Target, RNA 2',3'-cyclic phosphodiesterase: MSENRHYFIGIHIPEQLASQIKKDIDQRSGLSFQKWTAPHDYHVTLIFLGAISEERLKKIIELLEVLSKEAAAFSLELNEVGQFGTKERPRVFFAKPDESEPLMLLREKVKEAVLSAGHPVEKRPFHPHMTIARKWNADHSFAEQAPLRKEPYVIEVSSITLYEIRPRETPRYYAIKQFALHK

Starting antibody Fv, numbered sequentially along each chain: VH: QVQLVQSGAEVKKPGSSVKVSCKASGYTSDTIGDSWVRQAPGQGLEYLGIILPDIDYANYNEKFKGRVTITADKSTSTAYMELSSLRSEDTAVYYCARRYIIESEGGEVDFVWGQGTMVTVSS VL: DVVMTQSPLSLPVTLGQPASISCRSSQSPLYKNLPTLLYWFQQRPGQSPRRLIYKVSNRASGVPDRFSGSGSGTDFTLKISRVEAEDVGVYYCMQVTLLTATFGQGTKLEIK

All structures and outcomes here are computed predictions, and none has been confirmed by experiment.

## Mutant 1

What follows from changing H:isoleucine 32 to threonine in CDR-H1? (H: and L: mark the binder's heavy and light chains; target residues have no prefix.)

Prediction: The change is computed to be favorable and enters the baseline. H:Ile32 rests against Lys69 and Glu70 on a target helix. Threonine gives up Lys69 but stays against Glu70 and hydrogen-bonds to it. Offering this carboxylate a hydroxyl probably outweighs the lost packing, which includes that of L:Leu98 against Glu112 and Ala113.

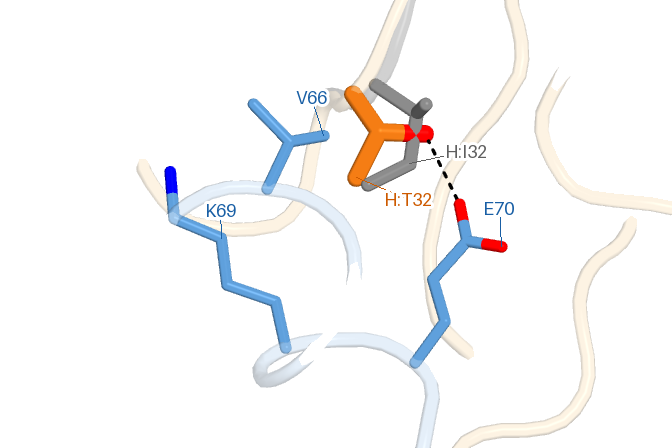
H:isoleucine 32 to threonine, with the old side chain gray, the new one orange, and target residues Val66, Lys69 and Glu70 blue. Throughout, dashed lines are the polar contacts of just the one model drawn; the text goes by what most predictions agree on, which may be fewer bonds.

## Mutant 2

How does the design fare with L:leucine 37 to phenylalanine in CDR-L1 and L:threonine 97 to histidine in CDR-L3?

Prediction: It is expected to be a weaker binder than the baseline. L:Phe37 keeps the contact with Leu105 and adds Lys109, but L:His97 only grazes Glu112, where threonine makes a hydrogen bond. L:Pro35 also leaves Glu101. The missing bond is a plausible cause, though neither change is tested alone.

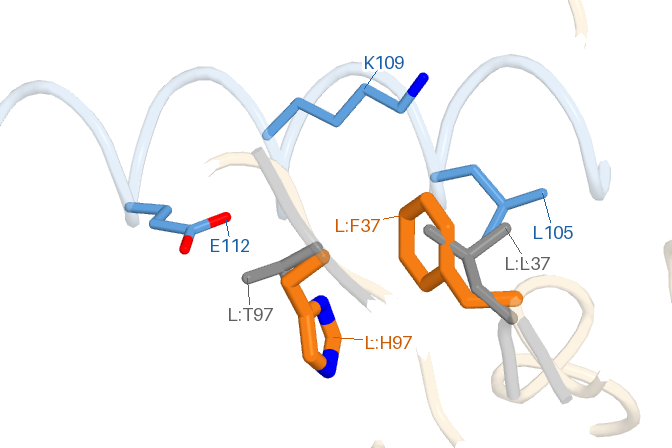
L:leucine 37 to phenylalanine and L:threonine 97 to histidine, with Leu105, Lys109 and Glu112.

## Mutant 3

What is the effect of H:valine 109 to isoleucine in CDR-H3 with L:leucine 99 to phenylalanine in CDR-L3?

Prediction: By the model, this mutant is far less likely to bind, so the baseline stays. H:Ile109 touches Glu70 as valine does. L:Phe99 retains leucine's packing and backbone hydrogen bond with Glu112 and extends to Leu63 and Ser116, while H:Tyr57 loses its bond to the Ser116 backbone. The ring may crowd a patch the heavy chain already occupies.

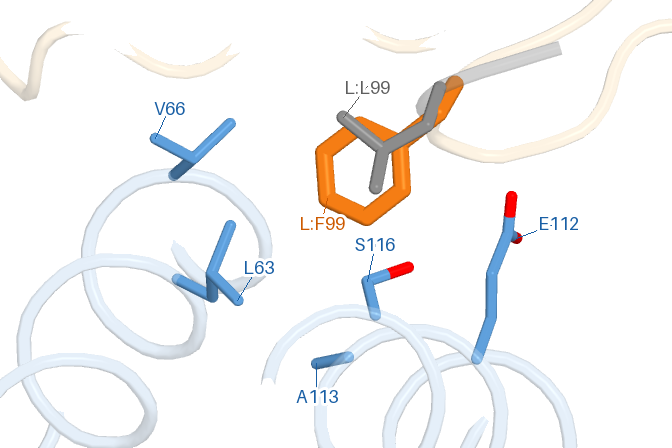
L:leucine 99 to phenylalanine, with Leu63, Glu112 and Ser116.

## Mutant 4

Within CDR-H3, what comes of H:glutamate 103 to arginine plus H:glycine 107 to aspartate?

Prediction: The pair is computed to be strongly unfavorable and is dropped. H:Arg103 keeps the His182 contact and hydrogen-bonds to the Lys69 backbone. Where glycine hardly meets the target, H:Asp107 lies against Ala72 and His182 and bonds to the latter. However, H:Val109 loses Glu70 and L:Tyr31 loses Met104. Glycine allows unusual backbone angles, so replacing it may strain the loop.

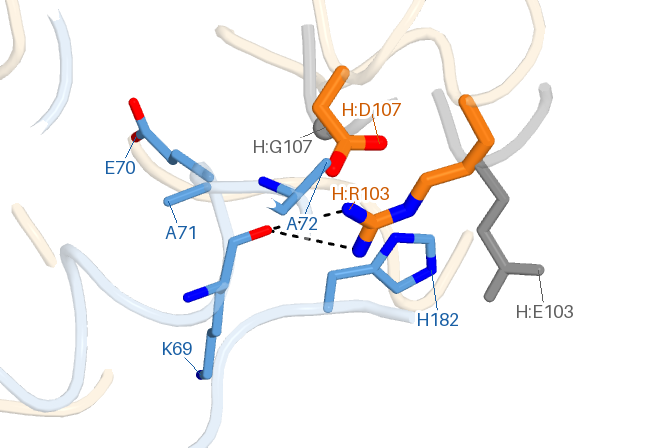
H:glutamate 103 to arginine and H:glycine 107 to aspartate, with Lys69, Ala72 and His182.

## Mutant 5

What about H:glycine 107 to lysine, together with L:asparagine 33 to isoleucine in CDR-L1?

Prediction: A much weaker binder is expected, and neither change is kept. Both positions go from glancing contact to real packing, H:Lys107 against Glu70 and Ala72, and L:Ile33 against Met104, Leu105 and Glu108. Meanwhile H:Glu103, L:Tyr31 and L:Pro35 lose His182, Met104 and Glu101 respectively, suggesting that the new side chains displace their neighbors.

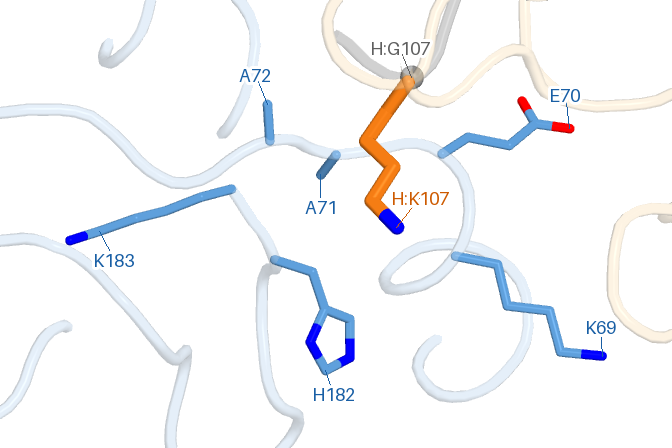
H:glycine 107 to lysine, with Glu70, Ala72 and His182.

## Mutant 6

What does H:glutamate 103 to proline do alone?

Prediction: The change is computed to be about neutral and is not carried forward. Proline sits against His182, in a target loop, just as glutamate does. That contact apparently needs no negative charge.

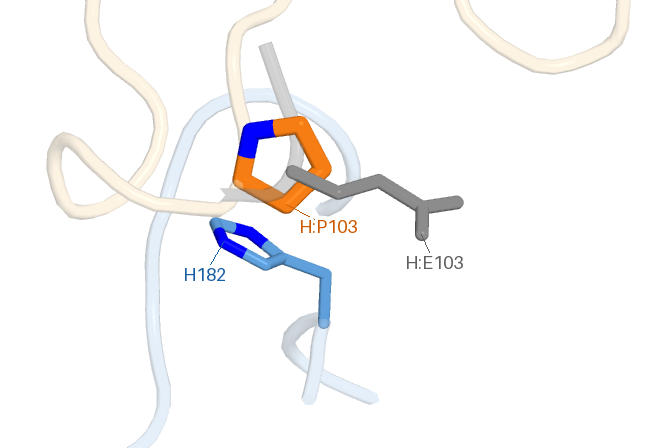
H:glutamate 103 to proline, with His182.

## Mutant 7

How does the design respond to L:leucine 98 to asparagine and L:leucine 99 to isoleucine in CDR-L3?

Prediction: Binding becomes far less likely, by the model, and the baseline stands. Both leucines hydrogen-bond to Glu112 through their backbones, and L:Leu98 meets Leu67. The mutant cannot be placed reliably, so its contacts are unknown. A polar asparagine may suit Leu67 poorly, or isoleucine's branch near the backbone may distort the loop.

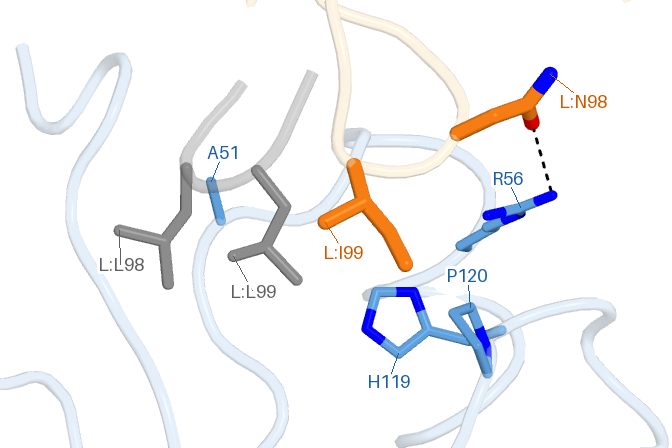
L:leucine 98 to asparagine and L:leucine 99 to isoleucine, with the old binder overlaid on the new pose and Ala51, Arg56, His119 and Pro120 drawn.

## Mutant 8

What results from H:isoleucine 101 to valine in CDR-H3 and L:threonine 36 to tyrosine in CDR-L1?

Prediction: This mutant is expected to be a stronger binder and becomes the baseline. H:Val101 preserves the packing against Lys69 and Glu70. L:Thr36 has no consistent target partner, whereas tyrosine lies against Glu101 and Leu105 and hydrogen-bonds to Glu101. Elsewhere, H:Thr32 gains Lys69 and L:Pro35 loses Glu101. A ring tipped with a hydroxyl seems well matched to this partly nonpolar, partly acidic patch, although either change could contribute.

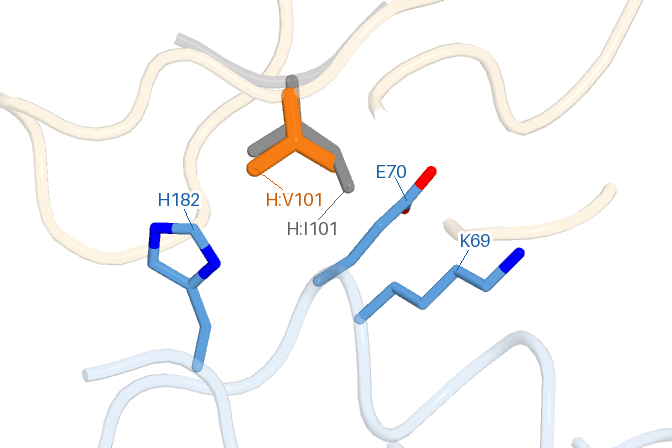
H:isoleucine 101 to valine, with Lys69, Glu70 and His182.

## Mutant 9

Where do H:isoleucine 102 to valine in CDR-H3 and L:tyrosine 31 to leucine in CDR-L1 leave the design?

Prediction: The model finds it about as likely to bind as the baseline, which is retained. H:Ile102 only brushes His182, and its replacement has no lasting contact. Neither does tyrosine or leucine at L:31. L:Leu34 gains Met104 as L:Leu37 loses Leu105, perhaps an even trade.

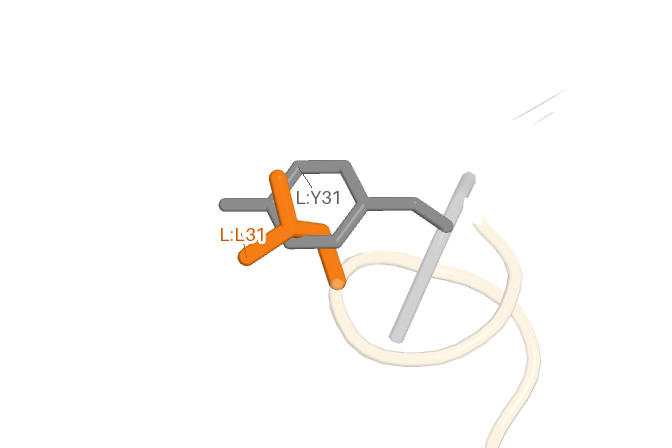
L:tyrosine 31 to leucine, with the old binder overlaid on the new pose and no target residue near enough to draw.

## Mutant 10

What happens on changing L:leucine 99 to lysine?

Prediction: This is computed to be highly unfavorable, so leucine stays. L:Leu99 lies against Glu112 and bonds to it through the backbone, while the lysine mutant has no trustworthy placement. A nearby glutamate does not guarantee a salt bridge, and this position probably needs leucine's nonpolar shape.

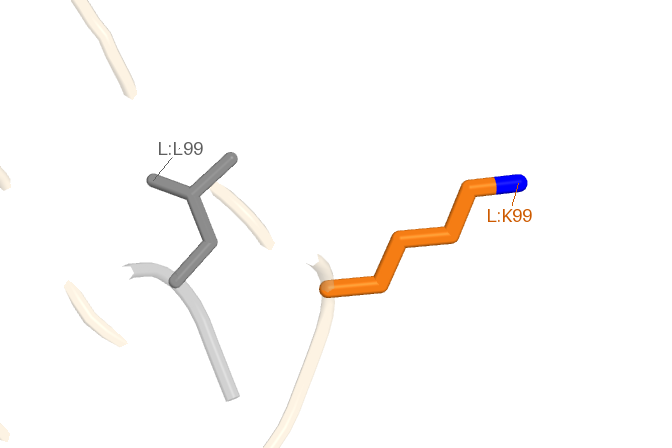
L:leucine 99 to lysine, with the old binder overlaid on the new pose and no target residue near enough to draw.

## Mutant 11

How do L:threonine 97 to arginine and L:leucine 98 to histidine compare with the baseline?

Prediction: The expected result is a far weaker binder, and both are discarded. Arginine skims Glu112 without threonine's hydrogen bond. L:His98 meets Glu112 and Leu115 but gives up Leu67 and the backbone bond to Glu112. In addition, H:Arg99 ends up near the like-charged Lys109. Lost bonds and repulsion may both contribute.

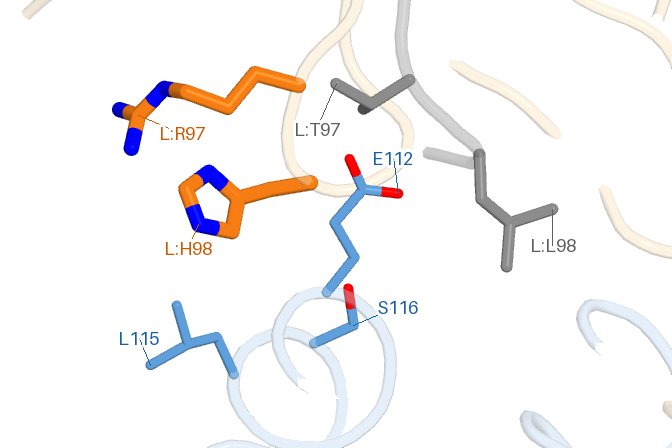
L:threonine 97 to arginine and L:leucine 98 to histidine, with the old binder overlaid on the new pose and Glu112, Leu115 and Ser116 drawn.

## Mutant 12

What if H:valine 109 to tyrosine accompanies L:asparagine 33 to arginine?

Prediction: The combination is much less likely to bind, by the model, and is set aside. H:Tyr109 keeps valine's contact with Glu70 and adds a hydrogen bond, while L:33 has no stable partner before or after. H:Thr32 loses Val66 and Lys69, and H:Val101 also loses Lys69. The bulky ring may push these neighbors off the helix.

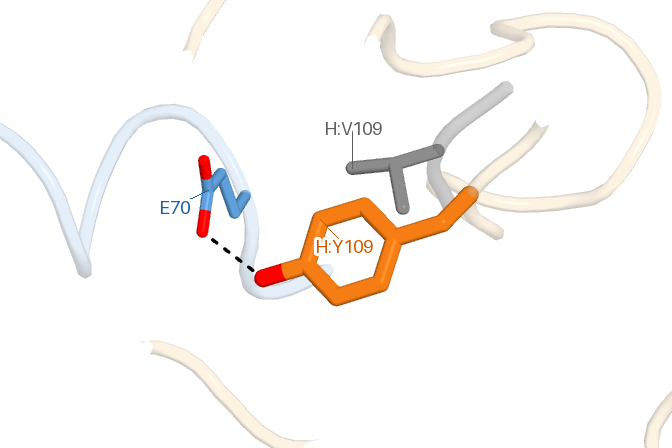
H:valine 109 to tyrosine, with Glu70.

## Mutant 13

What is the outcome of H:arginine 99 to asparagine in CDR-H3 with L:asparagine 33 to tyrosine?

Prediction: Together they are computed to be very unfavorable, leaving the baseline in place. H:Arg99 forms a salt bridge with Glu70 that a short, neutral asparagine cannot reproduce, while L:Asn33 has no regular contact to lose. Losing the bridge is the likelier cause, but the mutant's pose is too uncertain to interpret.

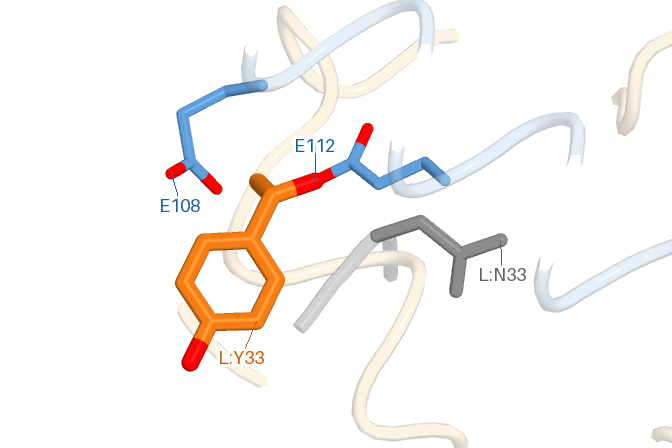
L:asparagine 33 to tyrosine, with the old binder overlaid on the new pose and Glu108 and Glu112 drawn.

## Mutant 14

How does L:threonine 97 to histidine fare alongside L:leucine 98 to isoleucine?

Prediction: The mutant is expected to bind more weakly and is not kept. L:Ile98 holds on to Leu67 and adds packing against Lys109 and Glu112. Yet the hydrogen bonds to Glu112 from the L:97 side chain and the L:98 and L:99 backbones all disappear. Extra packing seems a poor substitute for them.

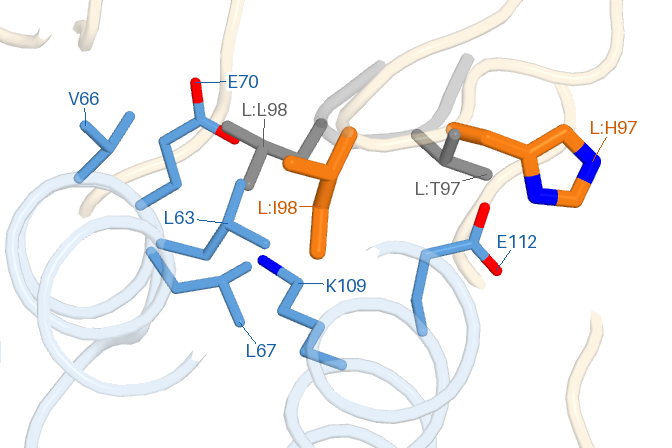
L:threonine 97 to histidine and L:leucine 98 to isoleucine, with Leu67, Lys109 and Glu112.

## Mutant 15

What comes of H:tyrosine 57 to phenylalanine in CDR-H2 and L:proline 35 to lysine in CDR-L1?

Prediction: By the model, this mutant is more likely to bind, and both changes join the baseline. Lacking the hydroxyl, H:Phe57 loses the bond to the Ser116 backbone but rests against that residue, still touching Lys59 and Leu63. L:Lys35 forms a salt bridge with Glu101, where proline has no persistent contact.

Nearby, L:Leu30 gains Glu112 and L:Tyr31 gains Leu105 and Glu108, although H:Thr32, H:Val101 and L:Leu37 lose some packing. Charge pairing and a resettled CDR-L1 could explain the gain, but the two changes are not tested separately.

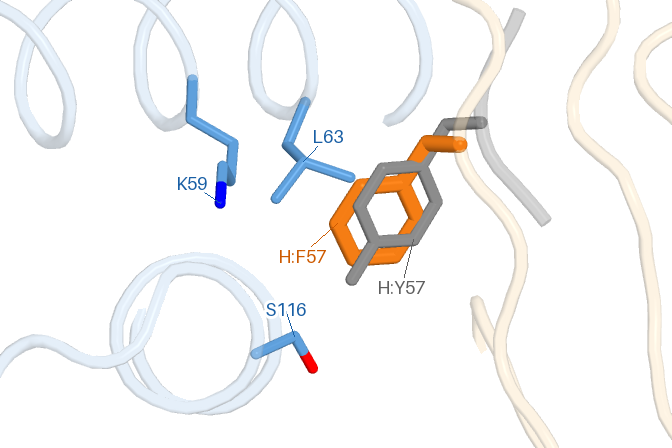
H:tyrosine 57 to phenylalanine, with Lys59, Leu63 and Ser116.

## Mutant 16

What follows from H:threonine 32 to tryptophan plus L:asparagine 33 to arginine?

Prediction: A much weaker binder is expected, so the baseline holds. L:Arg33 trades the hydrogen bond that asparagine now makes to Glu101 for a salt bridge with Glu108 and packing against Met104 and Leu105. H:Trp32 loses threonine's hold on Lys69 and Glu70, the bridge from H:Asp54 to Lys69 breaks, and H:Ile55 and H:Val101 lose packing too. Tryptophan is probably too large for this spot.

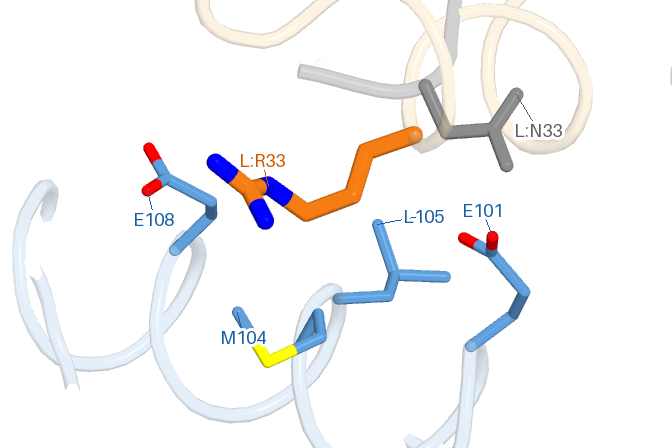
L:asparagine 33 to arginine, with Glu101, Met104, Leu105 and Glu108.

## Mutant 17

What is the effect of H:arginine 99 to tyrosine with H:glycine 107 to threonine?

Prediction: The pair is computed to be strongly unfavorable and is dropped. Tyrosine cannot replace arginine's salt bridge with Glu70, and threonine may restrict the loop where glycine lightly brushes Lys69, Glu70 and His182. No dependable pose emerges to distinguish these explanations.

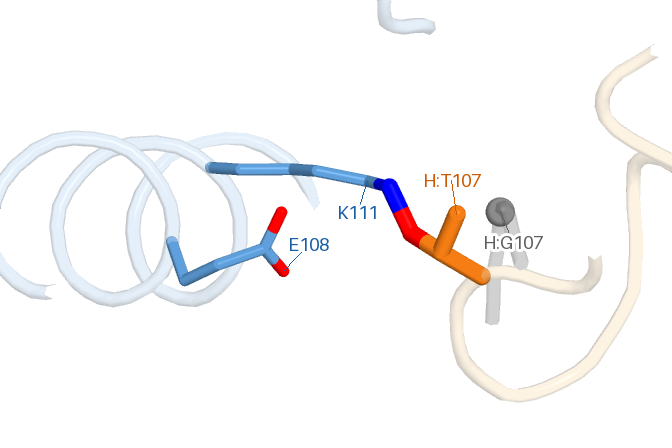
H:glycine 107 to threonine, with the old binder overlaid on the new pose and Glu108 and Lys111 drawn.

## The resulting design

The best design overall is mutant 15: VH: QVQLVQSGAEVKKPGSSVKVSCKASGYTSDTTGDSWVRQAPGQGLEYLGIILPDIDFANYNEKFKGRVTITADKSTSTAYMELSSLRSEDTAVYYCARRYVIESEGGEVDFVWGQGTMVTVSS VL: DVVMTQSPLSLPVTLGQPASISCRSSQSPLYKNLKYLLYWFQQRPGQSPRRLIYKVSNRASGVPDRFSGSGSGTDFTLKISRVEAEDVGVYYCMQVTLLTATFGQGTKLEIK

It carries H:Thr32, H:Phe57, H:Val101, L:Lys35 and L:Tyr36. Its interface is modelled with confidence, and it is expected to be a much stronger binder than the starting design.

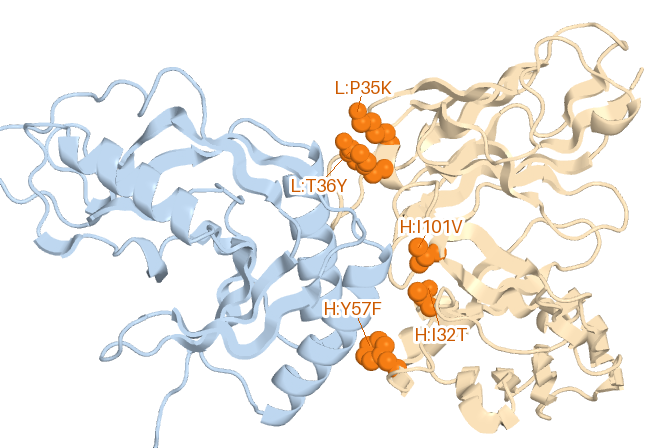
The whole final complex, with the target pale blue, the binder pale orange and side chains that differ from the start as orange spheres.

## What the predictions favor

Along the target helix bearing Lys69 and Glu70, the predictions favor complementary charges at H:Asp54 and H:Arg99, with a small hydrogen-bonding side chain at H:32. Nonpolar H:Leu52, H:Ile55 and H:Phe57 cover the patch around Leu63 and Val66, and compact valines serve at H:101 and H:109.

Around Glu112, they favor keeping L:Thr97, L:Leu98 and L:Leu99 with their side-chain and backbone hydrogen bonds. Near Glu101 and Leu105, they favor a positive charge at L:35 and a hydrogen-bonding aromatic at L:36, though each arrives with a second change.

The predictions argue against lysine at L:99. Less directly, since the evidence comes from paired changes, they also disfavor other replacements at L:97 to L:99, removing H:Arg99 or H:Gly107, enlarging L:Asn33, and placing large rings at H:32 or H:109. New contacts tend to be favored only when the existing polar network around Lys69, Glu70 and Glu112 survives.